# Editing a minibinder against an Oscillibacter ferredoxin

The target was a ferredoxin from Oscillibacter, possibly a single domain of the protein. The binding site consisted mainly of cysteine-containing loops that presented hydrophobic side chains and exposed backbone.

Target sequence: MRHTSLAAPFLWDGANFFQNRRNAMNATVNESCIGCGLCAGNCPEVFSMGDDGFAHGGEVPDGMLDAAQSARDECPVSAISIG

Starting minibinder, 94 residues: SIREIVEEYIKRVKNPSINIAAKQFERLLDYLLDNDDKDTIRKMKKALGKMLERLMNEYAKAKKKGDKDAEEIKELIEIMMEFDEELDEALDND

Predicted structure:
């Protein structure tokens, strides 16, 4: 009955998900955003358009940093920060 | 001025999607008040073109349905196209 996940090393594999926050890069979009949609089209893994008509960022997956940085640089209002 | 025209237009707009588009354009105008170098203007024309393409598609849909919101969309398109011409002039001003 120890399989009920509290004592199993497999359960602490789930705890290792919380360690993945190391080196996490995040993209944020400020209020200068004009809703053009260029960033969400170029890097949909990081940016998405909200119901409010404006872009929103999220965590940058491994291997997507260059694409996210390119979307930042193409933003006409420089609304994107990555860090 | 185009800014005053947009502010007055937003007061009259009833459709929420059109109101969002007008707000997007207002933010574009706000940014260009302090950021009017030619590289910014070139990027902004690309963004404005994308925004206009979206609105023209929405206009075509509204017109096909006989939706009276079509005239509100058309009015915003005309305002934005006039500004796009102003940006062309700003780029030619060298």
């Amino acid at each position: 009955m120890r399989h009920t996940s509290l004592a199993a090393p497999f359960l602490w594999d789930g705890a290792n998900f919380f360690q993945n926050r190391r080196n996490a890069m995040n993209a944020t979009v400020n209020e200068s955003c004009i809703g053009c949609g260029l960033c969400a089209g170029n890097c949909p893994e990081v940016f998405s358009m909200g119901d409010d008509g404006f872009a929103h960022g999220g965590e940058v997956p491994d291997g997507m940093l260059d694409a996210a940085q390119s979307a930042r640089d193409e933003c006409p209002v420089s609304a994107i920060s990555i860090g | 001025s185009i800014r005053e025209i947009v502010e007055e237009y937003i007061k009259r707009v009833k459709n929420p999607s059109i109101n969002i588009a007008a707000k997007q354009f207002e933010r574009l105008l706000d940014y260009l008040l302090d950021n009017d170098d030619k590289d910014t203007i070139r990027k902004m024309k690309k963004a404005l073109g994308k925004m206009l393409e979206r609105l023209m598609n929405e206009y075509a849909k509204a017109k096909k349905k006989g939706d009276k919101d079509a005239e509100e969309i058309k009015e915003l398109i005309e305002i934005m196209m006039e500004f796009d011409e102003e940006l062309d002039e700003a780029l030619d001003n060298d």

On binder helix 2, Q24 and R27 hydrogen-bonded to the target backbone, while L28 and Y31 rested against target I34 and V77, respectively. On helix 3, K43 and R54 also bonded to the target backbone, M44 covered target P76 and V77, and A47 and M51 met target C36.

All structures and binding effects described here were computed rather than measured. Each design was made from and compared with the template, the best sequence so far. Edited positions always belong to the binder.

## Q to G at position 24, M to F at position 44

According to the prediction, this variant bound worse than the template, and it could not be placed reliably. Glycine removed the side chain that had touched target I34, G35 and F54 and bonded to the G53 backbone. It may also have loosened the helix, although the phenylalanine could have contributed to the loss.

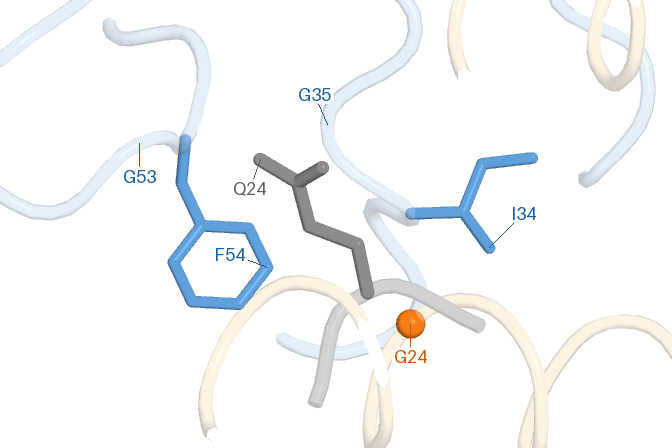
Q to G at position 24 beside target I34, G35, G53 and F54, with the old side chain gray, the new residue orange and the target blue. Only one of the repeated predictions is pictured each time, with dashes for its possible hydrogen bonds; the text counts only contacts that most of the models share.

## K to E at position 23, Y to T at position 31

This design was flagged for a predicted affinity loss. Threonine still touched target V77, and neither residue at position 23 made a lasting contact. Poorer coverage by threonine, or added negative charge against an acidic target, may have been responsible.

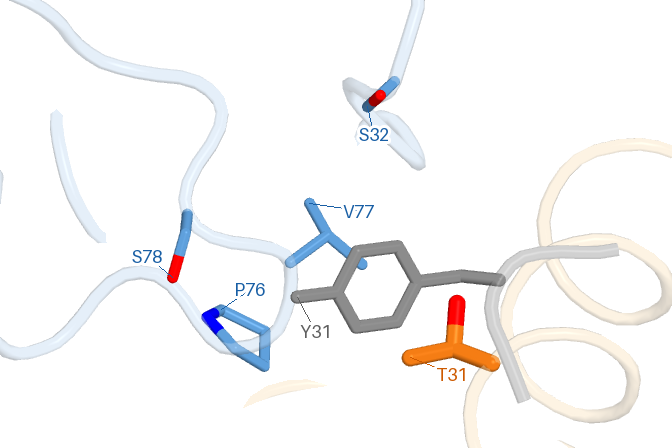
Y to T at position 31 near target S32, P76, V77 and S78.

## L to Y at position 28, T to Q at position 40

The variant was expected to bind less tightly than the template. Tyrosine stayed against target I34, and glutamine bonded to the backbone of target P76, which threonine had only grazed. However, binder K43 lost its bond to target D73, and binder A47 and M51 left target C36, suggesting that helix 3 had shifted.

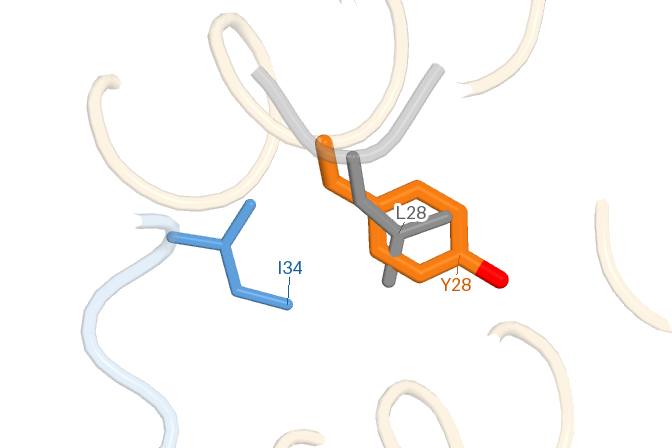
L to Y at position 28 beside target I34.

## Q to E at position 24, L to V at position 28

The computed outcome was a large loss of binding, with no dependable binding arrangement. Glutamate cannot donate the hydrogen bond that glutamine presumably gave the target G53 backbone, and the shorter valine may have reached target I34 poorly.

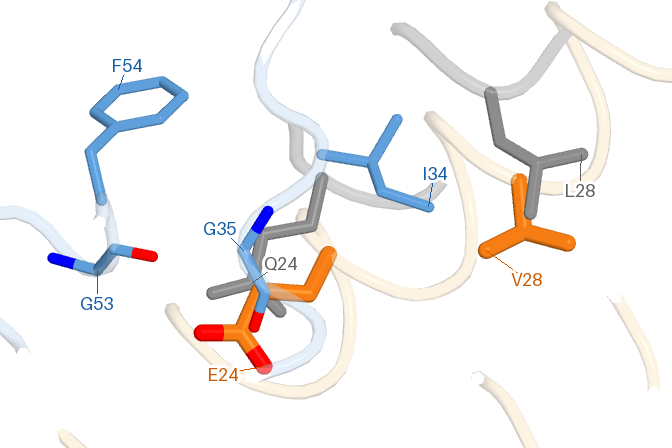
Q to E at position 24 and L to V at position 28 near target I34, G35, G53 and F54.

## Y to R at position 31, K to Q at position 43

The prediction placed this variant far below the template and left its position uncertain. Arginine brought charge where tyrosine had met hydrophobic target V77, while glutamine replaced a lysine that had lain along target P76 and bonded to the D73 backbone. Either change could have been costly.

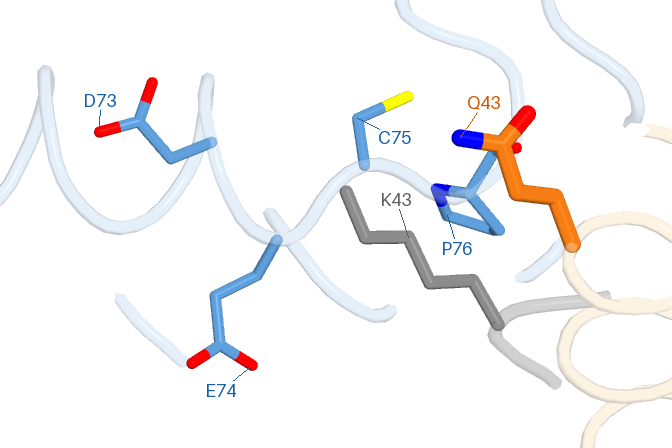
K to Q at position 43 near target D73, E74, C75 and P76.

## Q to E at position 24, M to L at position 44

A large predicted affinity loss was flagged, and no reliable complex emerged. Glutamate again removed a hydrogen-bond donor, while branched leucine may have fitted target P76 and V77 less readily than flexible methionine.

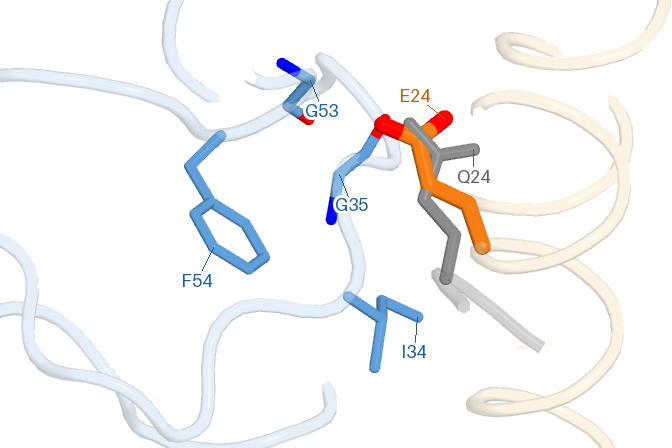
Q to E at position 24 near target I34, G35, G53 and F54.

## K to E at position 50, R to F at position 54

This variant was expected to bind far less tightly, and its placement was unresolved. Lysine had only brushed target C36, but arginine had bonded to the backbone of target G35 and C36, which phenylalanine's ring cannot do. Both edits also removed positive charge.

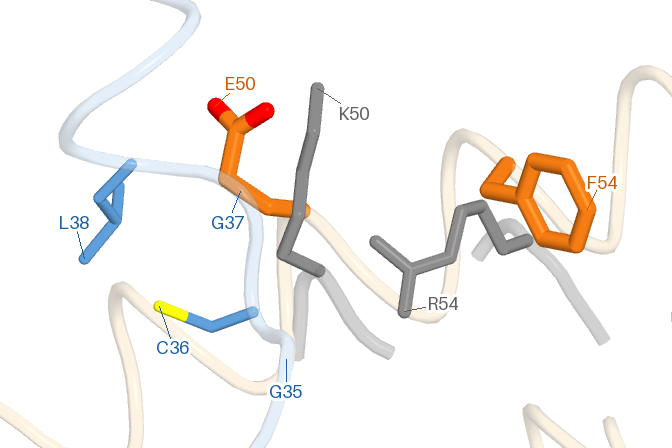
K to E at position 50 and R to F at position 54 near target G35, C36, G37 and L38.

## L to A at position 28, M to F at position 44

The modelled outcome was a loss of binding. Alanine still touched target I34, while phenylalanine kept target P76 and exchanged V77 for I34. Binder M51 also reached I34, but Q24 left target G35, and binder R27 lost target F54 and its bond to C33. Repacking around I34 may thus have displaced the polar anchors.

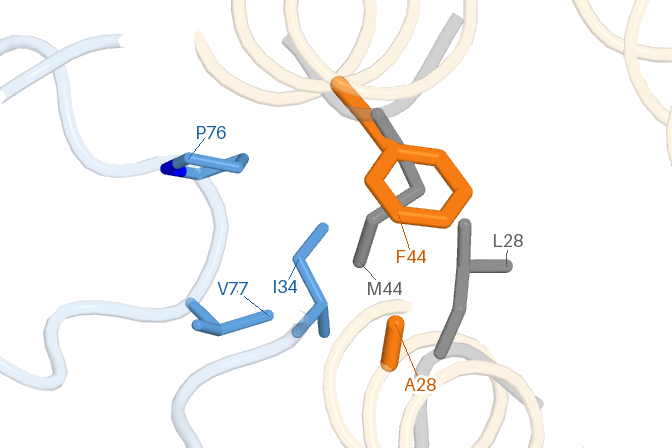
L to A at position 28 and M to F at position 44 near target I34, P76 and V77.

## R to W at position 27, L to Y at position 28

According to the prediction, this variant bound far worse, without a trustworthy orientation. Tryptophan probably could not reproduce arginine's bonds to the backbone of target E31 and C33, and the two aromatic side chains may have crowded target I34.

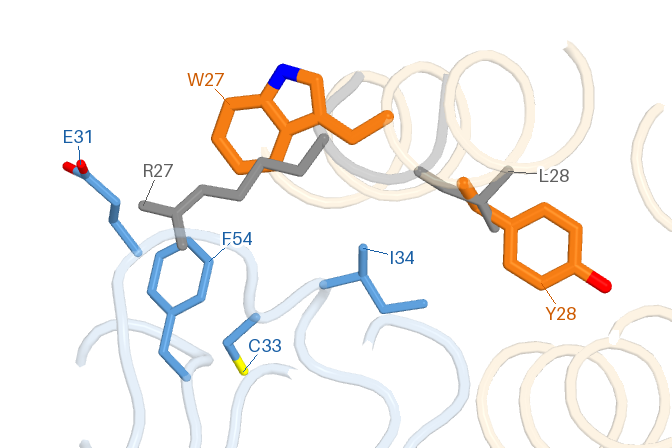
R to W at position 27 and L to Y at position 28 near target E31, C33, I34 and F54.

## Q to W at position 24, R to I at position 54

This design was flagged for a large computed affinity loss and could not be positioned with confidence. Hydrophobic residues replaced side chains that had bonded to the backbone of target G53, G35 and C36, plausibly freeing both helices at once.

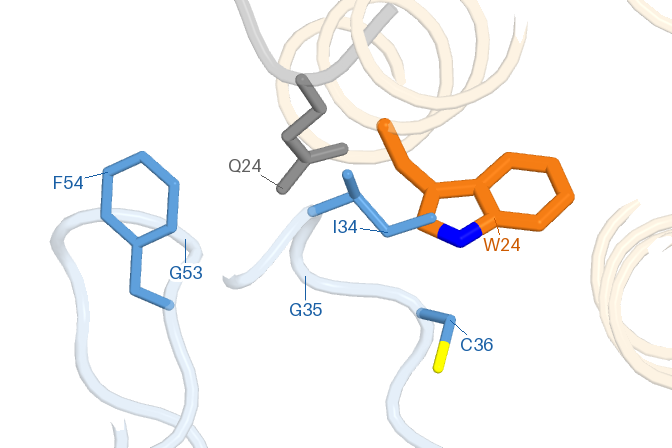
Q to W at position 24 near target I34, G35, C36, G53 and F54.

## Q to V at position 24, R to V at position 27

The variant was expected to bind much less tightly, and no convincing complex was obtained. Short, nonpolar valines could not supply the former bonds to the backbone of target E31, C33 and G53, and probably fell short of target F54.

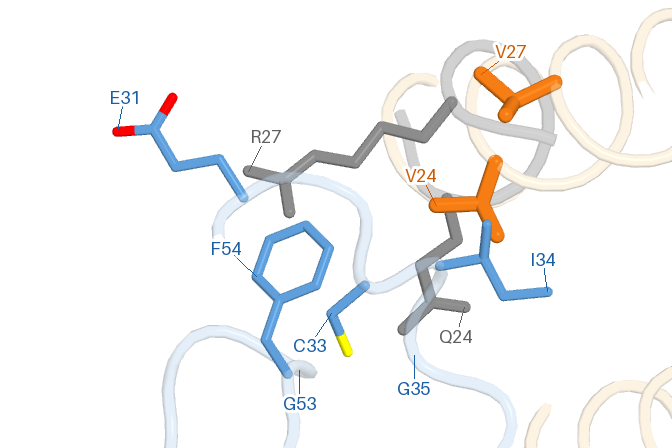
Q to V at position 24 and R to V at position 27 near target E31, C33, G53 and F54.

## R to G at position 27, Y to E at position 31

The predicted outcome was a large loss of binding, with the geometry left uncertain. Glycine gave up arginine's backbone bonds and its contact with target F54, while glutamate was probably a poor partner for target V77. The starting sequence remained the template.

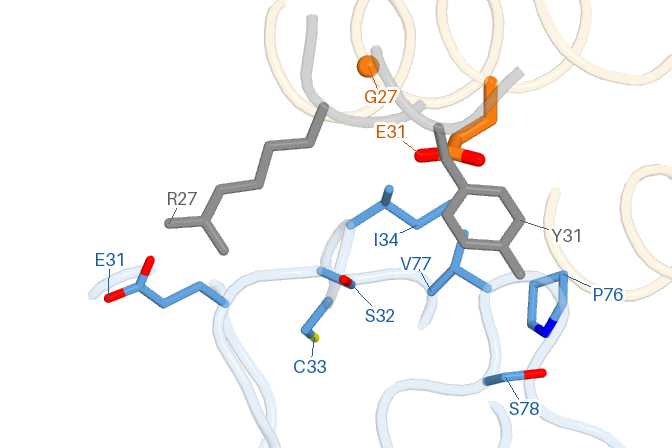
R to G at position 27 and Y to E at position 31 near target E31, C33 and V77.

## L to M at position 28, Y to R at position 59

According to the prediction, this variant bound far better than the template. Methionine touched target I34 as leucine had, and position 59 made no persistent contact before or after, so the contacts did not explain the gain. Flexible methionine may have fitted more closely, or arginine may have complemented the target's negative charge. Both edits were carried forward.

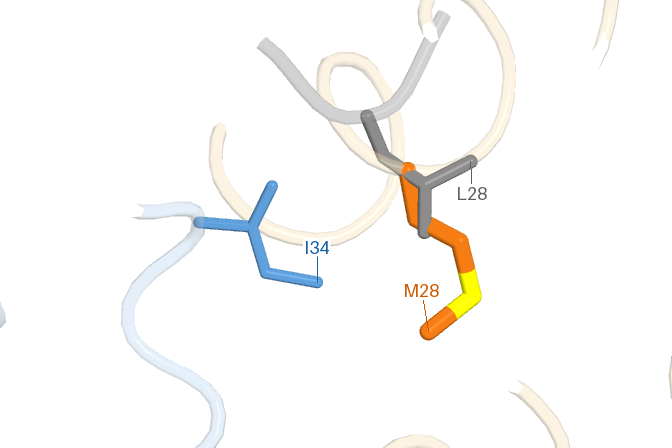
L to M at position 28 beside target I34.

## K to F at position 50, E to R at position 85

A predicted affinity loss was flagged against the new template. Phenylalanine rested on target G37 and L38, which lysine had only skimmed, and position 85 stayed off the interface. The added packing brought no net benefit, for reasons the contacts left unclear.

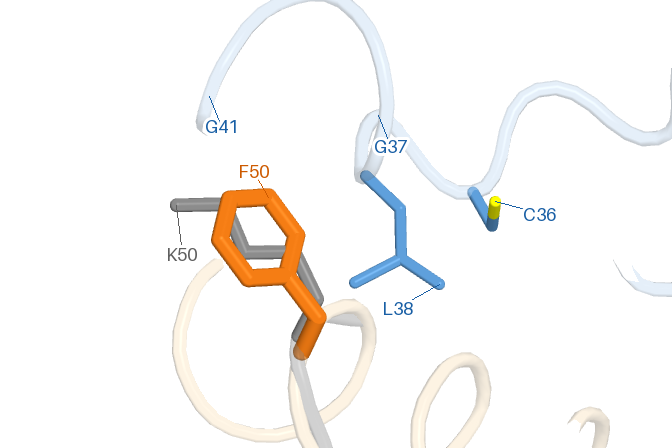
K to F at position 50 near target C36, G37, L38 and G41.

## M to I at position 28, M to F at position 51

This variant was expected to bind far less tightly. Isoleucine retained target I34, and phenylalanine extended methionine's contact with target C36 to I34 and G35. Despite this broader coverage, the stiffer side chains may have matched the loop poorly.

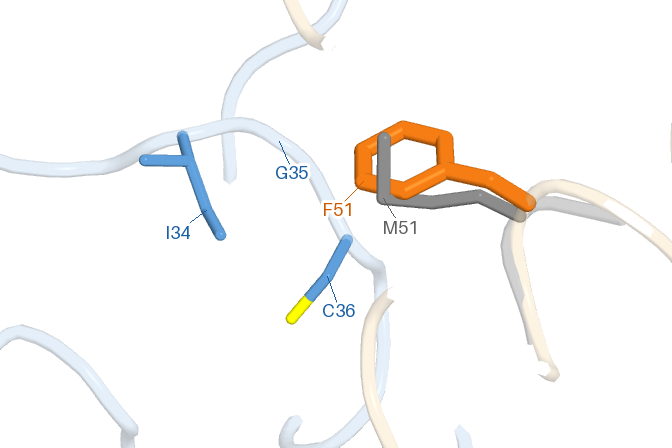
M to F at position 51 beside target I34, G35 and C36.

## S to K at position 17, D to S at position 67

The computed outcome was a gain in binding. Neither position 17, on helix 2, nor position 67, in a loop, contacted the target steadily before or after. Both edits made the binder's charge more positive, which may have suited the acidic target at a distance. Both entered the template.

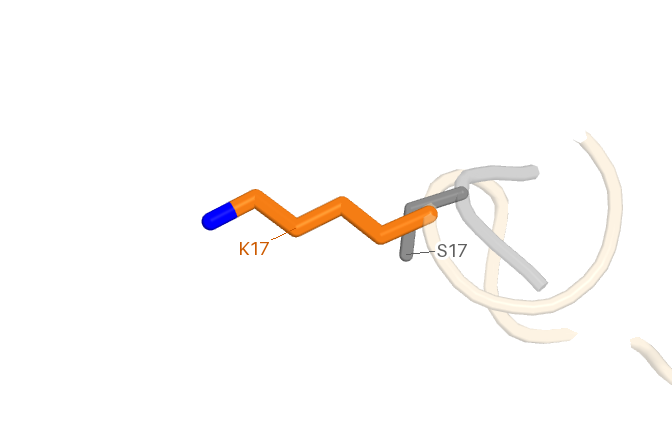
S to K at position 17, with no target residue close enough to draw.

## D to E at position 39, K to Y at position 50

In the prediction, this variant bound worse than the updated template. Tyrosine lay against target G37, L38 and G41, where lysine had made only glancing contact, and position 39 remained unengaged. Losing the lysine's charge may have outweighed the packing.

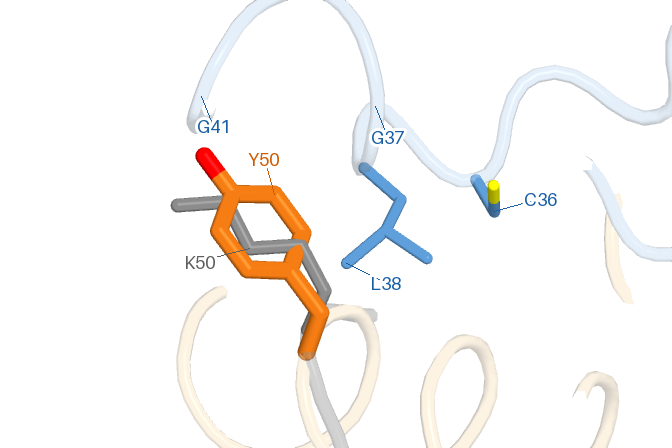
K to Y at position 50 near target C36, G37, L38 and G41.

## K to Y at position 50, E to D at position 72

This design was flagged for a predicted affinity loss. Tyrosine touched target L38 and hydrogen-bonded to target N42, but binder A47 lost its contact with L38. Position 72 stayed off the interface. As both tyrosine designs had conservative companion edits, position 50 was the likelier cause.

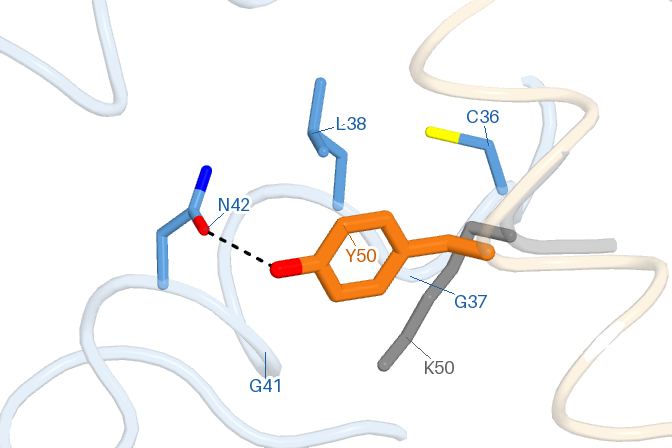
K to Y at position 50 near target G37, L38, G41 and N42.

## The resulting design and the target's preferences

The best design combined L to M at position 28, Y to R at position 59, S to K at position 17 and D to S at position 67. It was predicted to bind far better than the start, with a confidently modelled interface.

Final sequence: SIREIVEEYIKRVKNPKINIAAKQFERMLDYLLDNDDKDTIRKMKKALGKMLERLMNERAKAKKKGSKDAEEIKELIEIMMEFDEELDEALDND

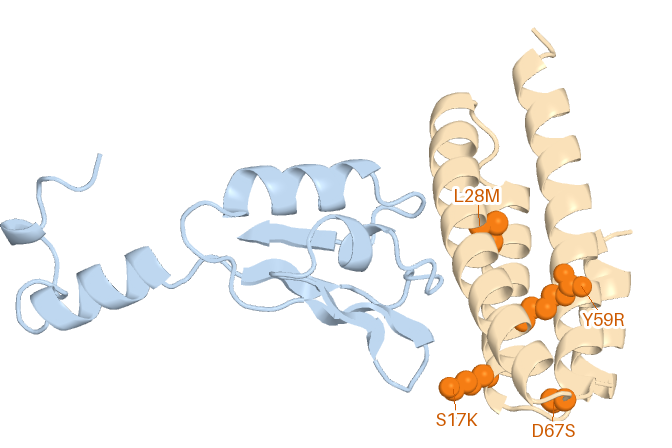
The final complex, with the target pale blue, the binder pale orange and the side chains that differ from the start as orange spheres.

The predictions favored long hydrogen-bond donors facing the target's exposed backbone: binder Q24 to target G35 and G53, R27 to target E31 and C33, K43 to target D73, and R54 to target G35 and C36. Between these anchors they favored hydrophobic coverage, much of it flexible. Binder M28 and M44 met target I34, with M44 also on target P76, while binder A47 and M51 met target C36 and binder Y31 met target V77. At the edge, binder K46 joined A47 against target L38 and formed a salt bridge with target E74.

The predictions disfavored designs that replaced the donors, introduced acidic residues at the interface, or placed aromatic rings at positions 28, 44, 50 or 51, even where contacts broadened. Both improvements made the binder's charge more positive away from the interface. Because every design carried paired edits, these preferences for individual positions remained inferences.